# Fitting a minibinder to a Fusobacterium acetyltransferase

How can a small helical protein cover a hydrophobic patch of β-sheet while also satisfying the charged side chains and exposed backbone around it? That is the problem posed by this site on the [ribosomal protein bS18]-alanine N-acetyltransferase from Fusobacterium.

Target sequence: MIEKLIDRKNLSEIAEMEKEIFCNTAFSEKQLEEMEEIDRYRFLIVKKEEKIAGYVILYDSVDVWEIMKIAVKKEHRREGVGEELLNYISSLGQIPIMLEVRENNTGAIEFYKKNGFEQIATRKNYYTDTGEAAYIMVKN

Starting binder, 65 residues: QSFAKKYDARYEQYRKQFTSAAEKAKSGEVMLTPQLRAGIESMIEDLEEEGGPPEEIERLKNLLQ

Co-folded model of the target and the binder:
């Protein structure tokens, strides 16, 4: 079940997942709190047994939905949580959805392609920690 | 990604949507996110590599300033 409302407990849970999953690009709890107060940021979560199984941080650029972060807990990755989140975003309107992904994150890239995303651009040497490119992917 | 690919309807849709969002960012209506900036920069690079219209290249560059 997708939940749109975020409280302080949920934000702390997201902050822990950010650290575990995204490391150097993780949003801090303070950054998440600031984003949540801005109307153009939307936080979407899926819970399993009262814990967050996955989340999306979405930015509304009016003409584009921008996925700032999408994450699914490792123990929930084969339960359709990611697909549920993406399908919900698609239901919000008829505008494209964009995201960036590390070129070597082949699992995420295949997941996005199966869900209708297409790579439209490459940003060489975007991730300074690894020298990886970022792929820009879009779903219409 | 040649200039001839500009006839691809999907490319035109992406270009219009990204450009419109960037125009709104320049006016202050939305934020110019790192992702949107990267998308516009990639459009510029594609046009420069394929010899696209100089006026469109300059227009896109101005959106990022």
């Amino acid at each position: 079940m997708i939940e749109k409302l975020i409280d302080r407990k949920n934000l702390s849970e997201i902050a822990e997942m950010e650290k575990e999953i995204f490391c150097n690009t993780a949003f801090s709890e303070k950054q998440l709190e600031e984003m949540e107060e801005i109307d153009r940021y939307r936080f979407l979560i899926v819970k399993k047994e009262e814990k967050i199984a996955g989340y999306v941080i979405l930015y509304d650029s009016v003409d584009v939905w921008e996925i700032m972060k999408i994450a699914v807990k490792k123990e929930h990755r084969r339960e359709g949580v990611g697909e549920e989140l993406l399908n919900y975003i698609s239901s919000l309107g008829q505008i494209p959805i964009m995201l960036e992904v590390r070129e070597n994150n082949t699992g995420a890239i295949e997941f996005y392609k199966k869900n209708g995303f297409e790579q439209i651009a490459t940003r060489k040497n975007y991730y300074t920690d690894t020298g990886e490119a970022a792929y820009i992917m879009v779903k219409n | 990604q040649s200039f001839a690919k500009k006839y691809d309807a999907r490319y035109e849709q992406y270009r219009k949507q990204f450009t419109s969002a960037a125009e709104k960012a320049k006016s202050g209506e939305v934020m110019l996110t790192p992702q949107l900036r990267a998308g516009i920069e990639s459009m510029i690079e594609d046009l420069e590599e394929e010899g696209g219209p100089p006026e469109e290249i300059e227009r896109l560059k101005n959106l990022l300033q």

All structures and binding outcomes here come from computation, and none has been measured. Each step makes one or two swaps in the parent, the best design so far.

## 1. S42A

Binder Ser42, in helix 3, grazes target Ala121, Thr122 and Arg123. Does S42A push predicted affinity up or down?

Up, and the swap is kept. Ala42 packs against target Arg123, perhaps because a methyl suits arginine's hydrocarbon stem better than a hydroxyl does. Elsewhere, binder Tyr14 gains a hydrogen bond to target Glu118, while binder Glu29 loses its salt bridge to target Arg40.

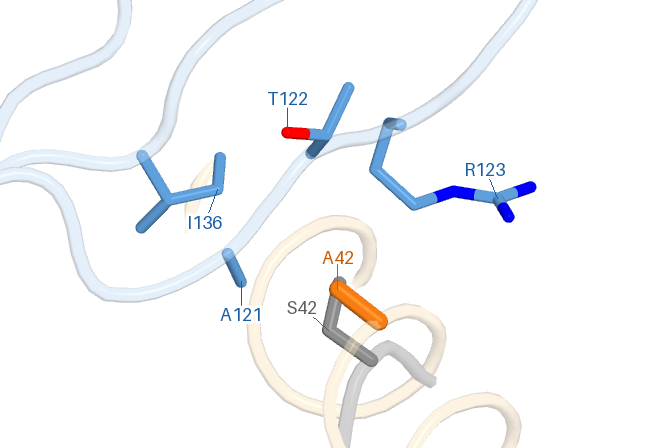
S42A beside target Ala121, Thr122 and Arg123, with the old side chain gray, the new one orange and target residues blue. Throughout, dashed lines are the polar contacts of just the one model drawn; the discussion ignores those that don't recur across predictions.

## 2. Q17N

Binder Gln17, in helix 2, rests on target Pro96. Where does the Q17N variant stand relative to the parent?

Ahead in predicted binding, so it becomes the parent. Asn17 keeps that contact and adds a hydrogen bond to the backbone of target Asp63. The shorter side chain probably positions its amide better.

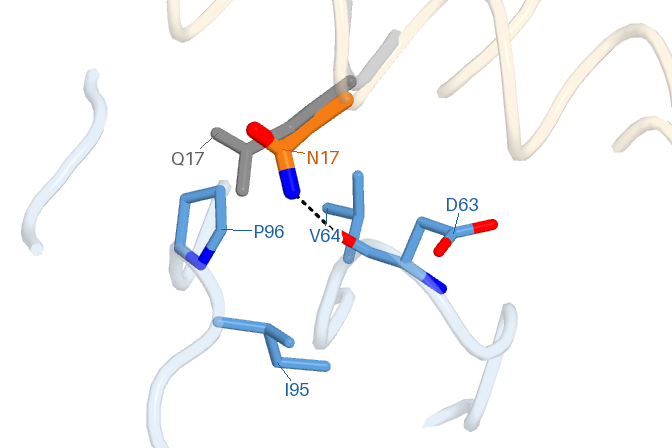
Q17N near target Asp63 and Pro96.

## 3. A21S

Binder Ala21, in helix 2, lightly brushes target Ser61, Asp63 and Val64. Does A21S give the target a stronger partner?

No, a weaker one is predicted, and alanine stays. Ser21 packs against target Ser61 and hydrogen-bonds to the Ser61 and Asp63 backbones, while binder Gln35 loses contact with target Leu99. The new bonds may not repay the cost of stripping water from a hydroxyl.

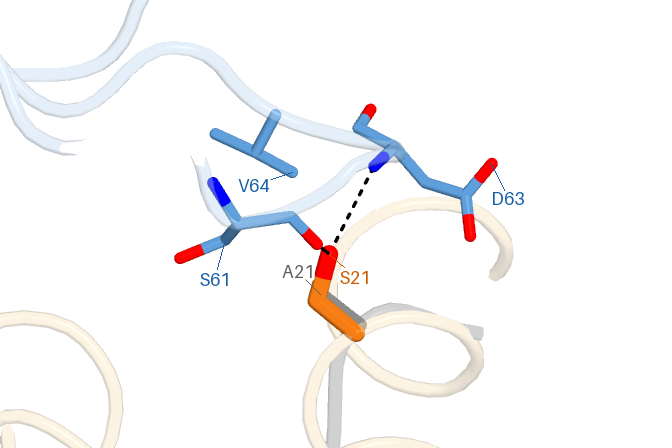
A21S facing target Ser61, Asp63 and Val64.

## 4. F18M

Binder Phe18, in helix 2, covers target Val64, Met98, Ile120 and Val138. Is F18M beneficial, detrimental or neutral?

Neutral, as modelled, so the parent stands. Met18 retains only target Met98. Binder Arg10 and Asn17 gain contacts while Tyr14, Ala38 and Glu41 each lose one, and this reshuffling does not clearly explain why losing the ring costs so little.

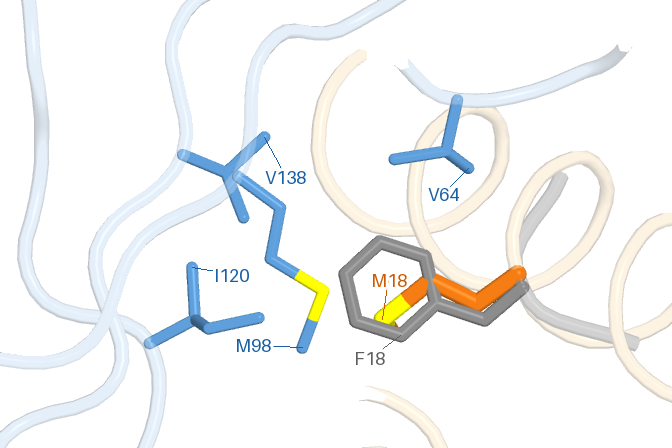
F18M among target Val64, Met98, Ile120 and Val138.

## 5. K24L

Binder Lys24, in helix 2, lies against target Val62 and forms a salt bridge with target Asp63. Does K24L make a better, worse or equivalent binder?

A far worse one by prediction, and it is dropped. No reliable bound structure emerges. Leucine cannot pair with a carboxylate, so losing the salt bridge is a plausible cause.

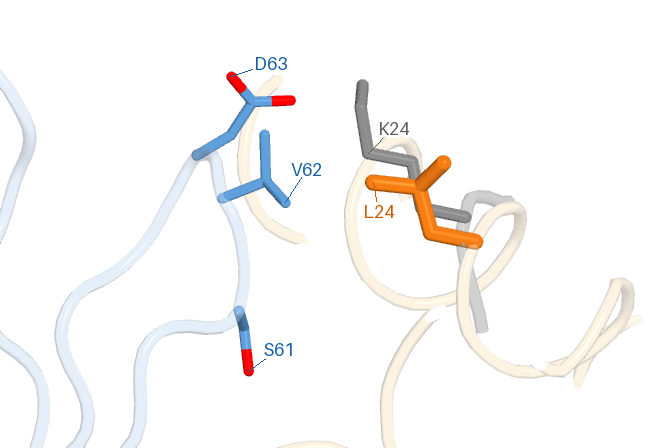
K24L beside target Val62 and Asp63.

## 6. V30D

Val30, in the binder's loop between helices 2 and 3, nestles against target Arg40 and Ser61. Which way does V30D move affinity?

Sharply down in the prediction, so valine stays. The variant cannot be placed on the target with confidence. Despite the nearby arginine, this spot probably needs nonpolar packing, and target Asp60 may repel the added charge.

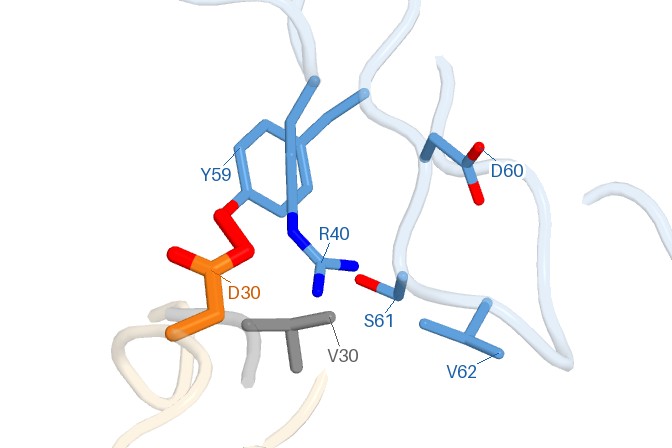
V30D near target Arg40, Asp60 and Ser61.

## 7. S20A

Binder Ser20, in helix 2, touches target Asp63 and hydrogen-bonds to it. Does S20A finish ahead of the parent, behind it or level?

Ahead in computed binding, and it is carried forward. Ala20 keeps the packing without the bond, and binder Ala21 gains a backbone hydrogen bond to target Asp63. That exchange, along with alanine's preference for helices, may explain the gain.

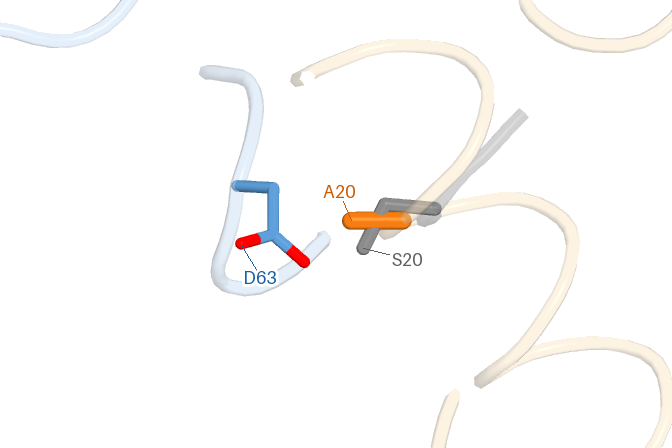
S20A next to target Asp63.

## 8. A21S

Binder Ala21 now follows Ala20 and has a backbone hydrogen bond to target Asp63. In this setting, does A21S offer the target a stronger partner?

No, an equivalent one is predicted, and the parent is unchanged. Ser21 bonds to the backbones of target Ser61, Asp63 and Val64 and packs against Ser61, while binder Val30 reaches target Tyr59. The penalty of step 3 is gone, suggesting that a swap's cost depends on its neighbors.

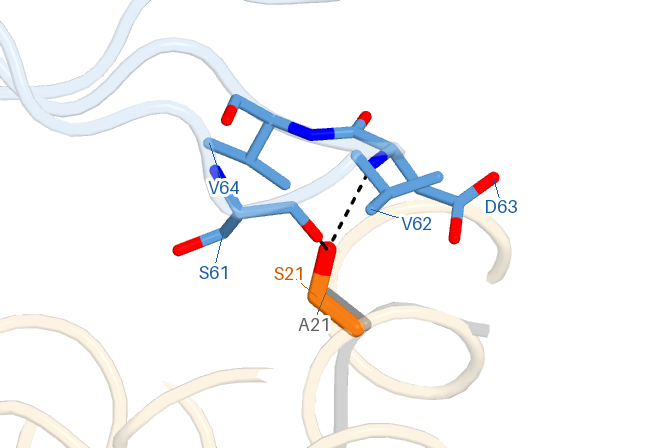
A21S along target residues Ser61 to Val64.

## 9. K5F and F18Y

Binder Lys5, in helix 1, has no lasting target contact, whereas Phe18 sits on target Val64, Met98, Ile120 and Val138. Which label fits K5F with F18Y: beneficial, detrimental or neutral?

Detrimental to predicted binding, so neither is kept. Phe5 gains no steady contact, and Tyr18 loses target Val64 while holding the other three. A hydroxyl may suit this hydrophobic patch poorly, but either swap could be responsible.

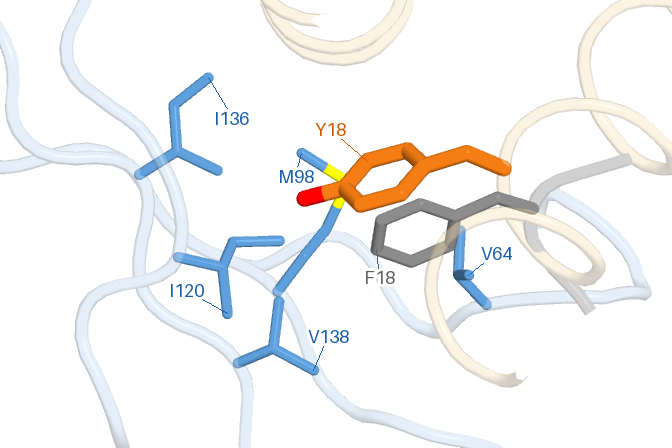
F18Y among target Val64, Met98, Ile120 and Val138.

## 10. T19I and G39A

Neither binder Thr19, in helix 2, nor Gly39, in helix 3, touches the target consistently. With T19I and G39A together, is the binder better, worse or equivalent?

Better, as predicted by the calculation, and both swaps join the parent. Ile19 still makes no steady contact, and Ala39 just reaches target Met98 and Ile136. Binder Gln13 gains packing on target Asn140, while Ala21 loses its bond to target Asp63. Steadier helices are a possible cause, though neither swap can be credited alone.

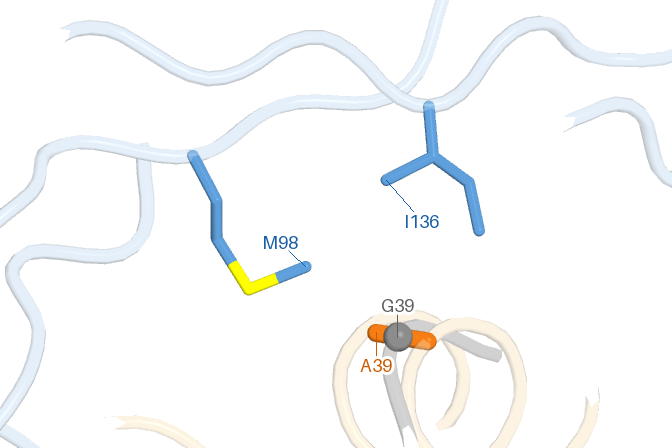
G39A near target Met98 and Ile136.

## 11. A38V

Binder Ala38, in helix 3, leans on target Arg123. Does A38V raise or lower affinity?

It lowers predicted affinity and is set aside. Val38 adds packing on target Tyr126 and Ile136, and binder Gln35 and Glu41 gain contacts too, but Arg10 loses its backbone hydrogen bond to target Asn140. The branched side chain may strain the helix or shift the binder.

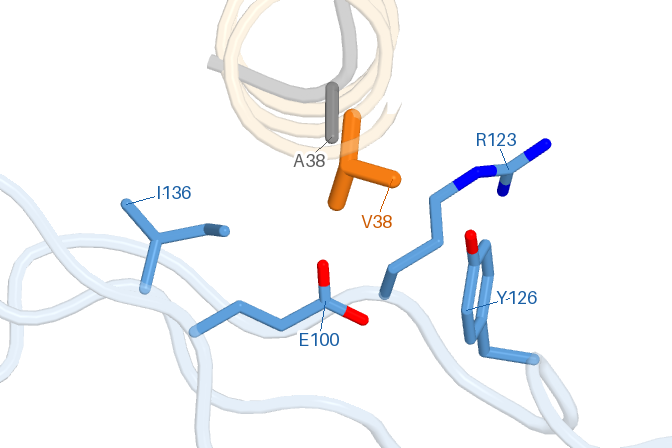
A38V beside target Arg123, Tyr126 and Ile136.

## 12. E29Q

In the current parent, loop residue Glu29 holds target Arg40 through both a backbone hydrogen bond and a salt bridge. Where does E29Q stand against the parent?

Level in predicted binding, so glutamate stays. Gln29 keeps the backbone bond and loses the salt bridge, which apparently contributes little.

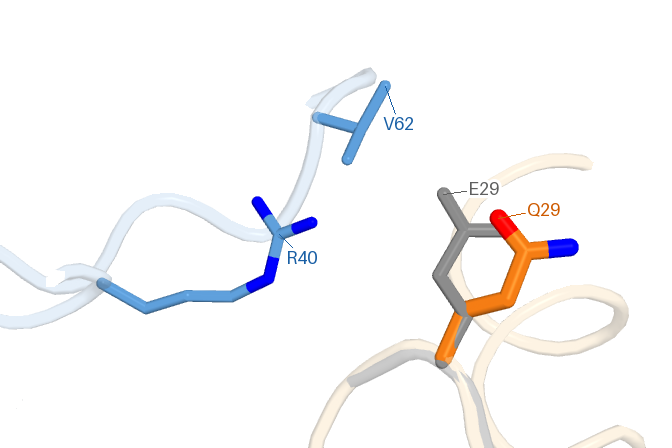
E29Q near target Arg40 and Val62.

## 13. A21V and Q35E

Binder Ala21 skims target Ser61, Asp63 and Val64, while Gln35, in helix 3, hydrogen-bonds to target Glu66 and touches Glu100. Do A21V and Q35E together make a stronger partner?

No, a far weaker one is predicted, and both are discarded. There is no dependable model of the complex. Valine may crowd the target loop, and glutamate may be repelled by the two target acids, but this step cannot separate the effects.

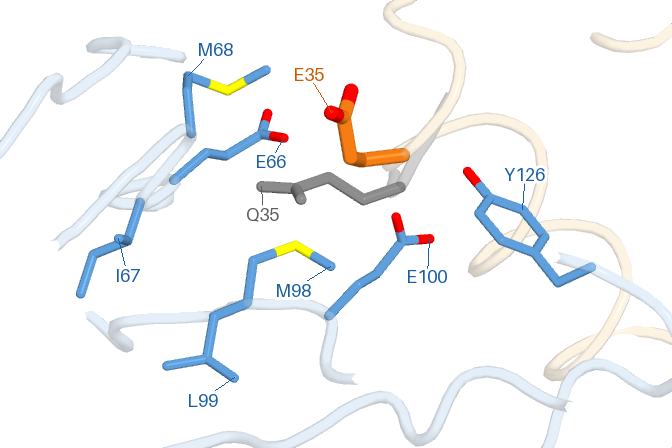
Q35E, overlaid on the earlier design's pose, near target Glu66 and Glu100.

## 14. E29K

Binder Glu29 still has its backbone bond and salt bridge to target Arg40. Is the charge reversal E29K beneficial, detrimental or neutral?

Neutral in the prediction, and it is not adopted. Lys29 preserves the backbone bond. Since negative, uncharged and positive side chains fare alike, this position probably works through its main chain.

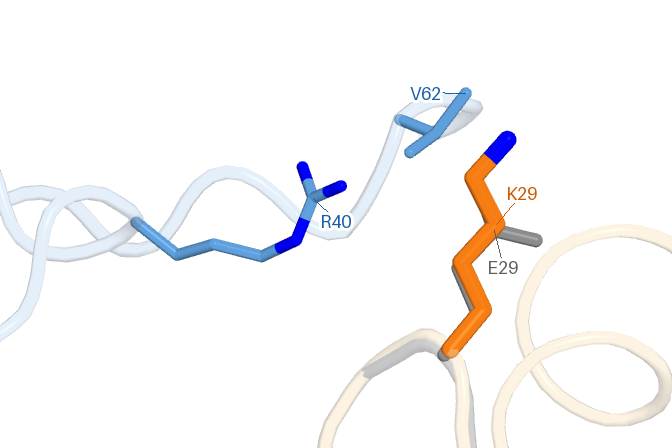
E29K near target Arg40 and Val62.

## 15. N17F

Binder Asn17 packs against target Asp63 and Pro96 and bonds to the Asp63 backbone. Does N17F yield a better, worse or equivalent binder?

A worse one, as computed, so asparagine stays. Phe17 touches both residues but cannot make the side-chain hydrogen bond, a likely cost. Binder Tyr14 and Ala21 gain hydrogen bonds, while Arg10 and Gln13 let go of target Asn140.

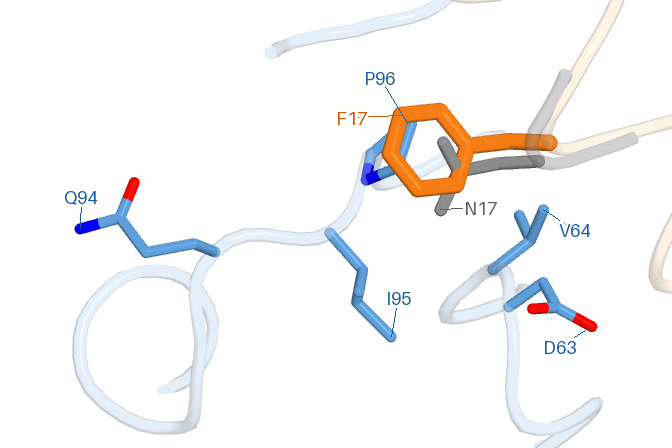
N17F beside target Asp63 and Pro96.

## 16. A21Y

Binder Ala21 makes only glancing contact with target Ser61, Asp63 and Val64. Does A21Y send affinity up or down?

Far down in the prediction, and the swap is dropped. No trustworthy bound arrangement is found. Alanine's light contact probably reflects a narrow gap with no room for a ring.

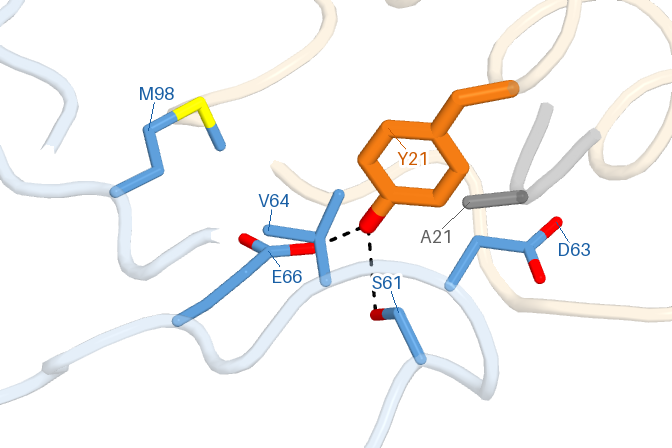
A21Y facing target Ser61, Asp63 and Val64.

## 17. N17E

Binder Asn17 bonds to the backbone of target Asp63 and packs against Asp63 and Pro96. Where does N17E place relative to the parent?

Behind in predicted binding, so it is not kept. Glu17 retains only target Pro96. Binder Ala21 and Val30 gain contacts, but Arg10 and Gln13 lose target Asn140. Like glutamine and phenylalanine, glutamate misses the backbone bond, and target Asp63 may also repel it.

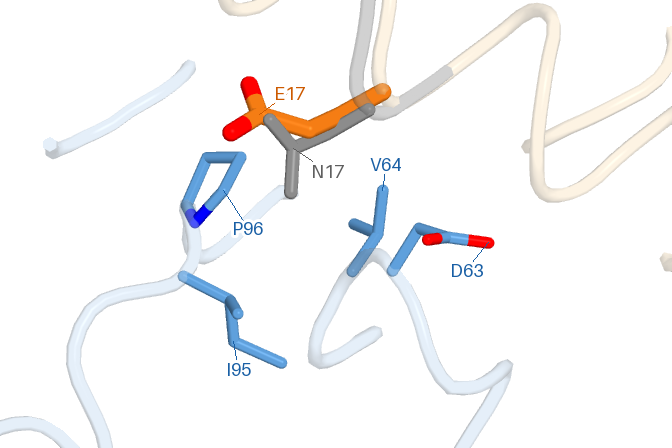
N17E near target Asp63 and Pro96.

## 18. Q13L and K24I

In binder helix 2, Gln13 touches target Asn140, and Lys24 engages target Val62 and Asp63. Would Q13L with K24I give the target a stronger partner?

No, a much weaker one is expected, and neither is retained. The complex cannot be modelled reliably. Step 5 makes the lost lysine salt bridge the main suspect, although Q13L may contribute.

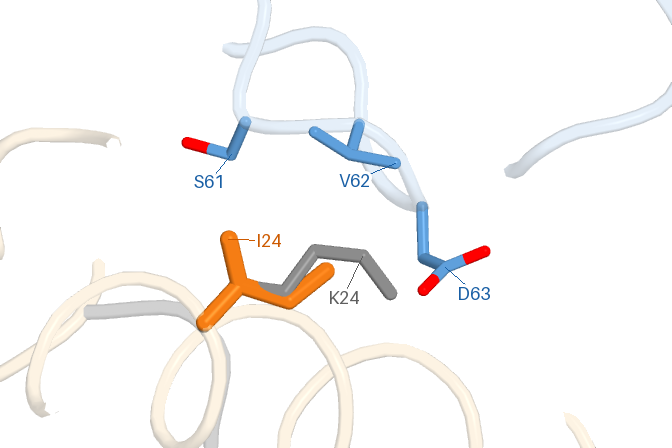
K24I beside target Val62 and Asp63.

## 19. A20I

Binder Ala20 sits against target Asp63. Is A20I beneficial, detrimental or neutral?

Detrimental, as modelled, so alanine remains. Ile20 still touches target Asp63, but binder Lys24 loses target Val62, and binder Arg10 and Gln13 lose target Asn140. The extra bulk may nudge helix 2 out of place.

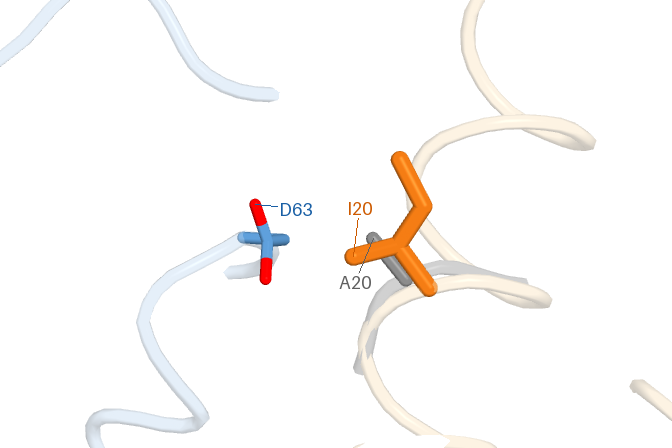
A20I next to target Asp63.

## What this target wants

The best design carries Q17N, T19I, S20A, G39A and S42A, and is predicted to bind far better than the starting one.

Final sequence: QSFAKKYDARYEQYRKNFIAAAEKAKSGEVMLTPQLRAAIEAMIEDLEEEGGPPEEIERLKNLLQ

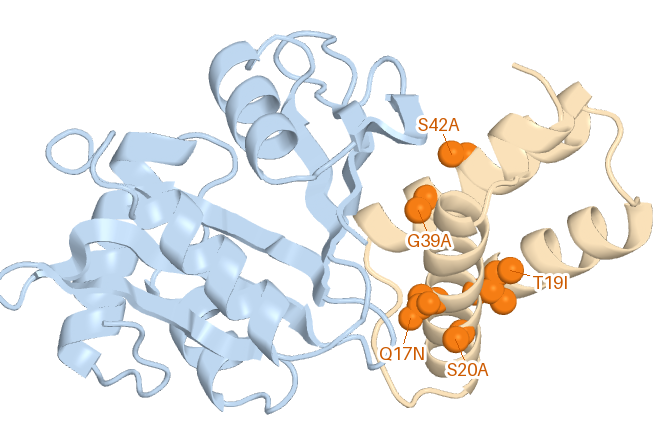
The final complex, with the target pale blue, the binder pale orange and the side chains changed from the start as orange spheres.

The predictions favor a binder whose helix 2 lays Tyr14 and Phe18 across the hydrophobic patch around target Ile120 and Val138, with methionine tolerated at 18. Facing target Asp63, they favor asparagine at 17 for its hydrogen bond, lysine at 24 for its charge, and small alanines at 20 and 21.

In the binder's loop, they favor nonpolar Val30, while charge at 29 matters little. Backbone bonds from binder positions 29 and 31 hold target Arg40 and Tyr59, and binder Thr33 and Gln35 bond to target Glu66. In helix 3, alanine is preferred at 38 and 42, near target Arg123. Binder Ile19 and Ala39 are supported only as a pair, and the salt bridges from binder Arg10 and Glu41 to target Glu118 and Arg123 remain untested.

The predictions argue against bulk at binder positions 20, 21 and 38, acids at 17 and 30, and hydrophobic replacements for Lys24. At this site they reward a side chain that fits over one that merely adds contacts.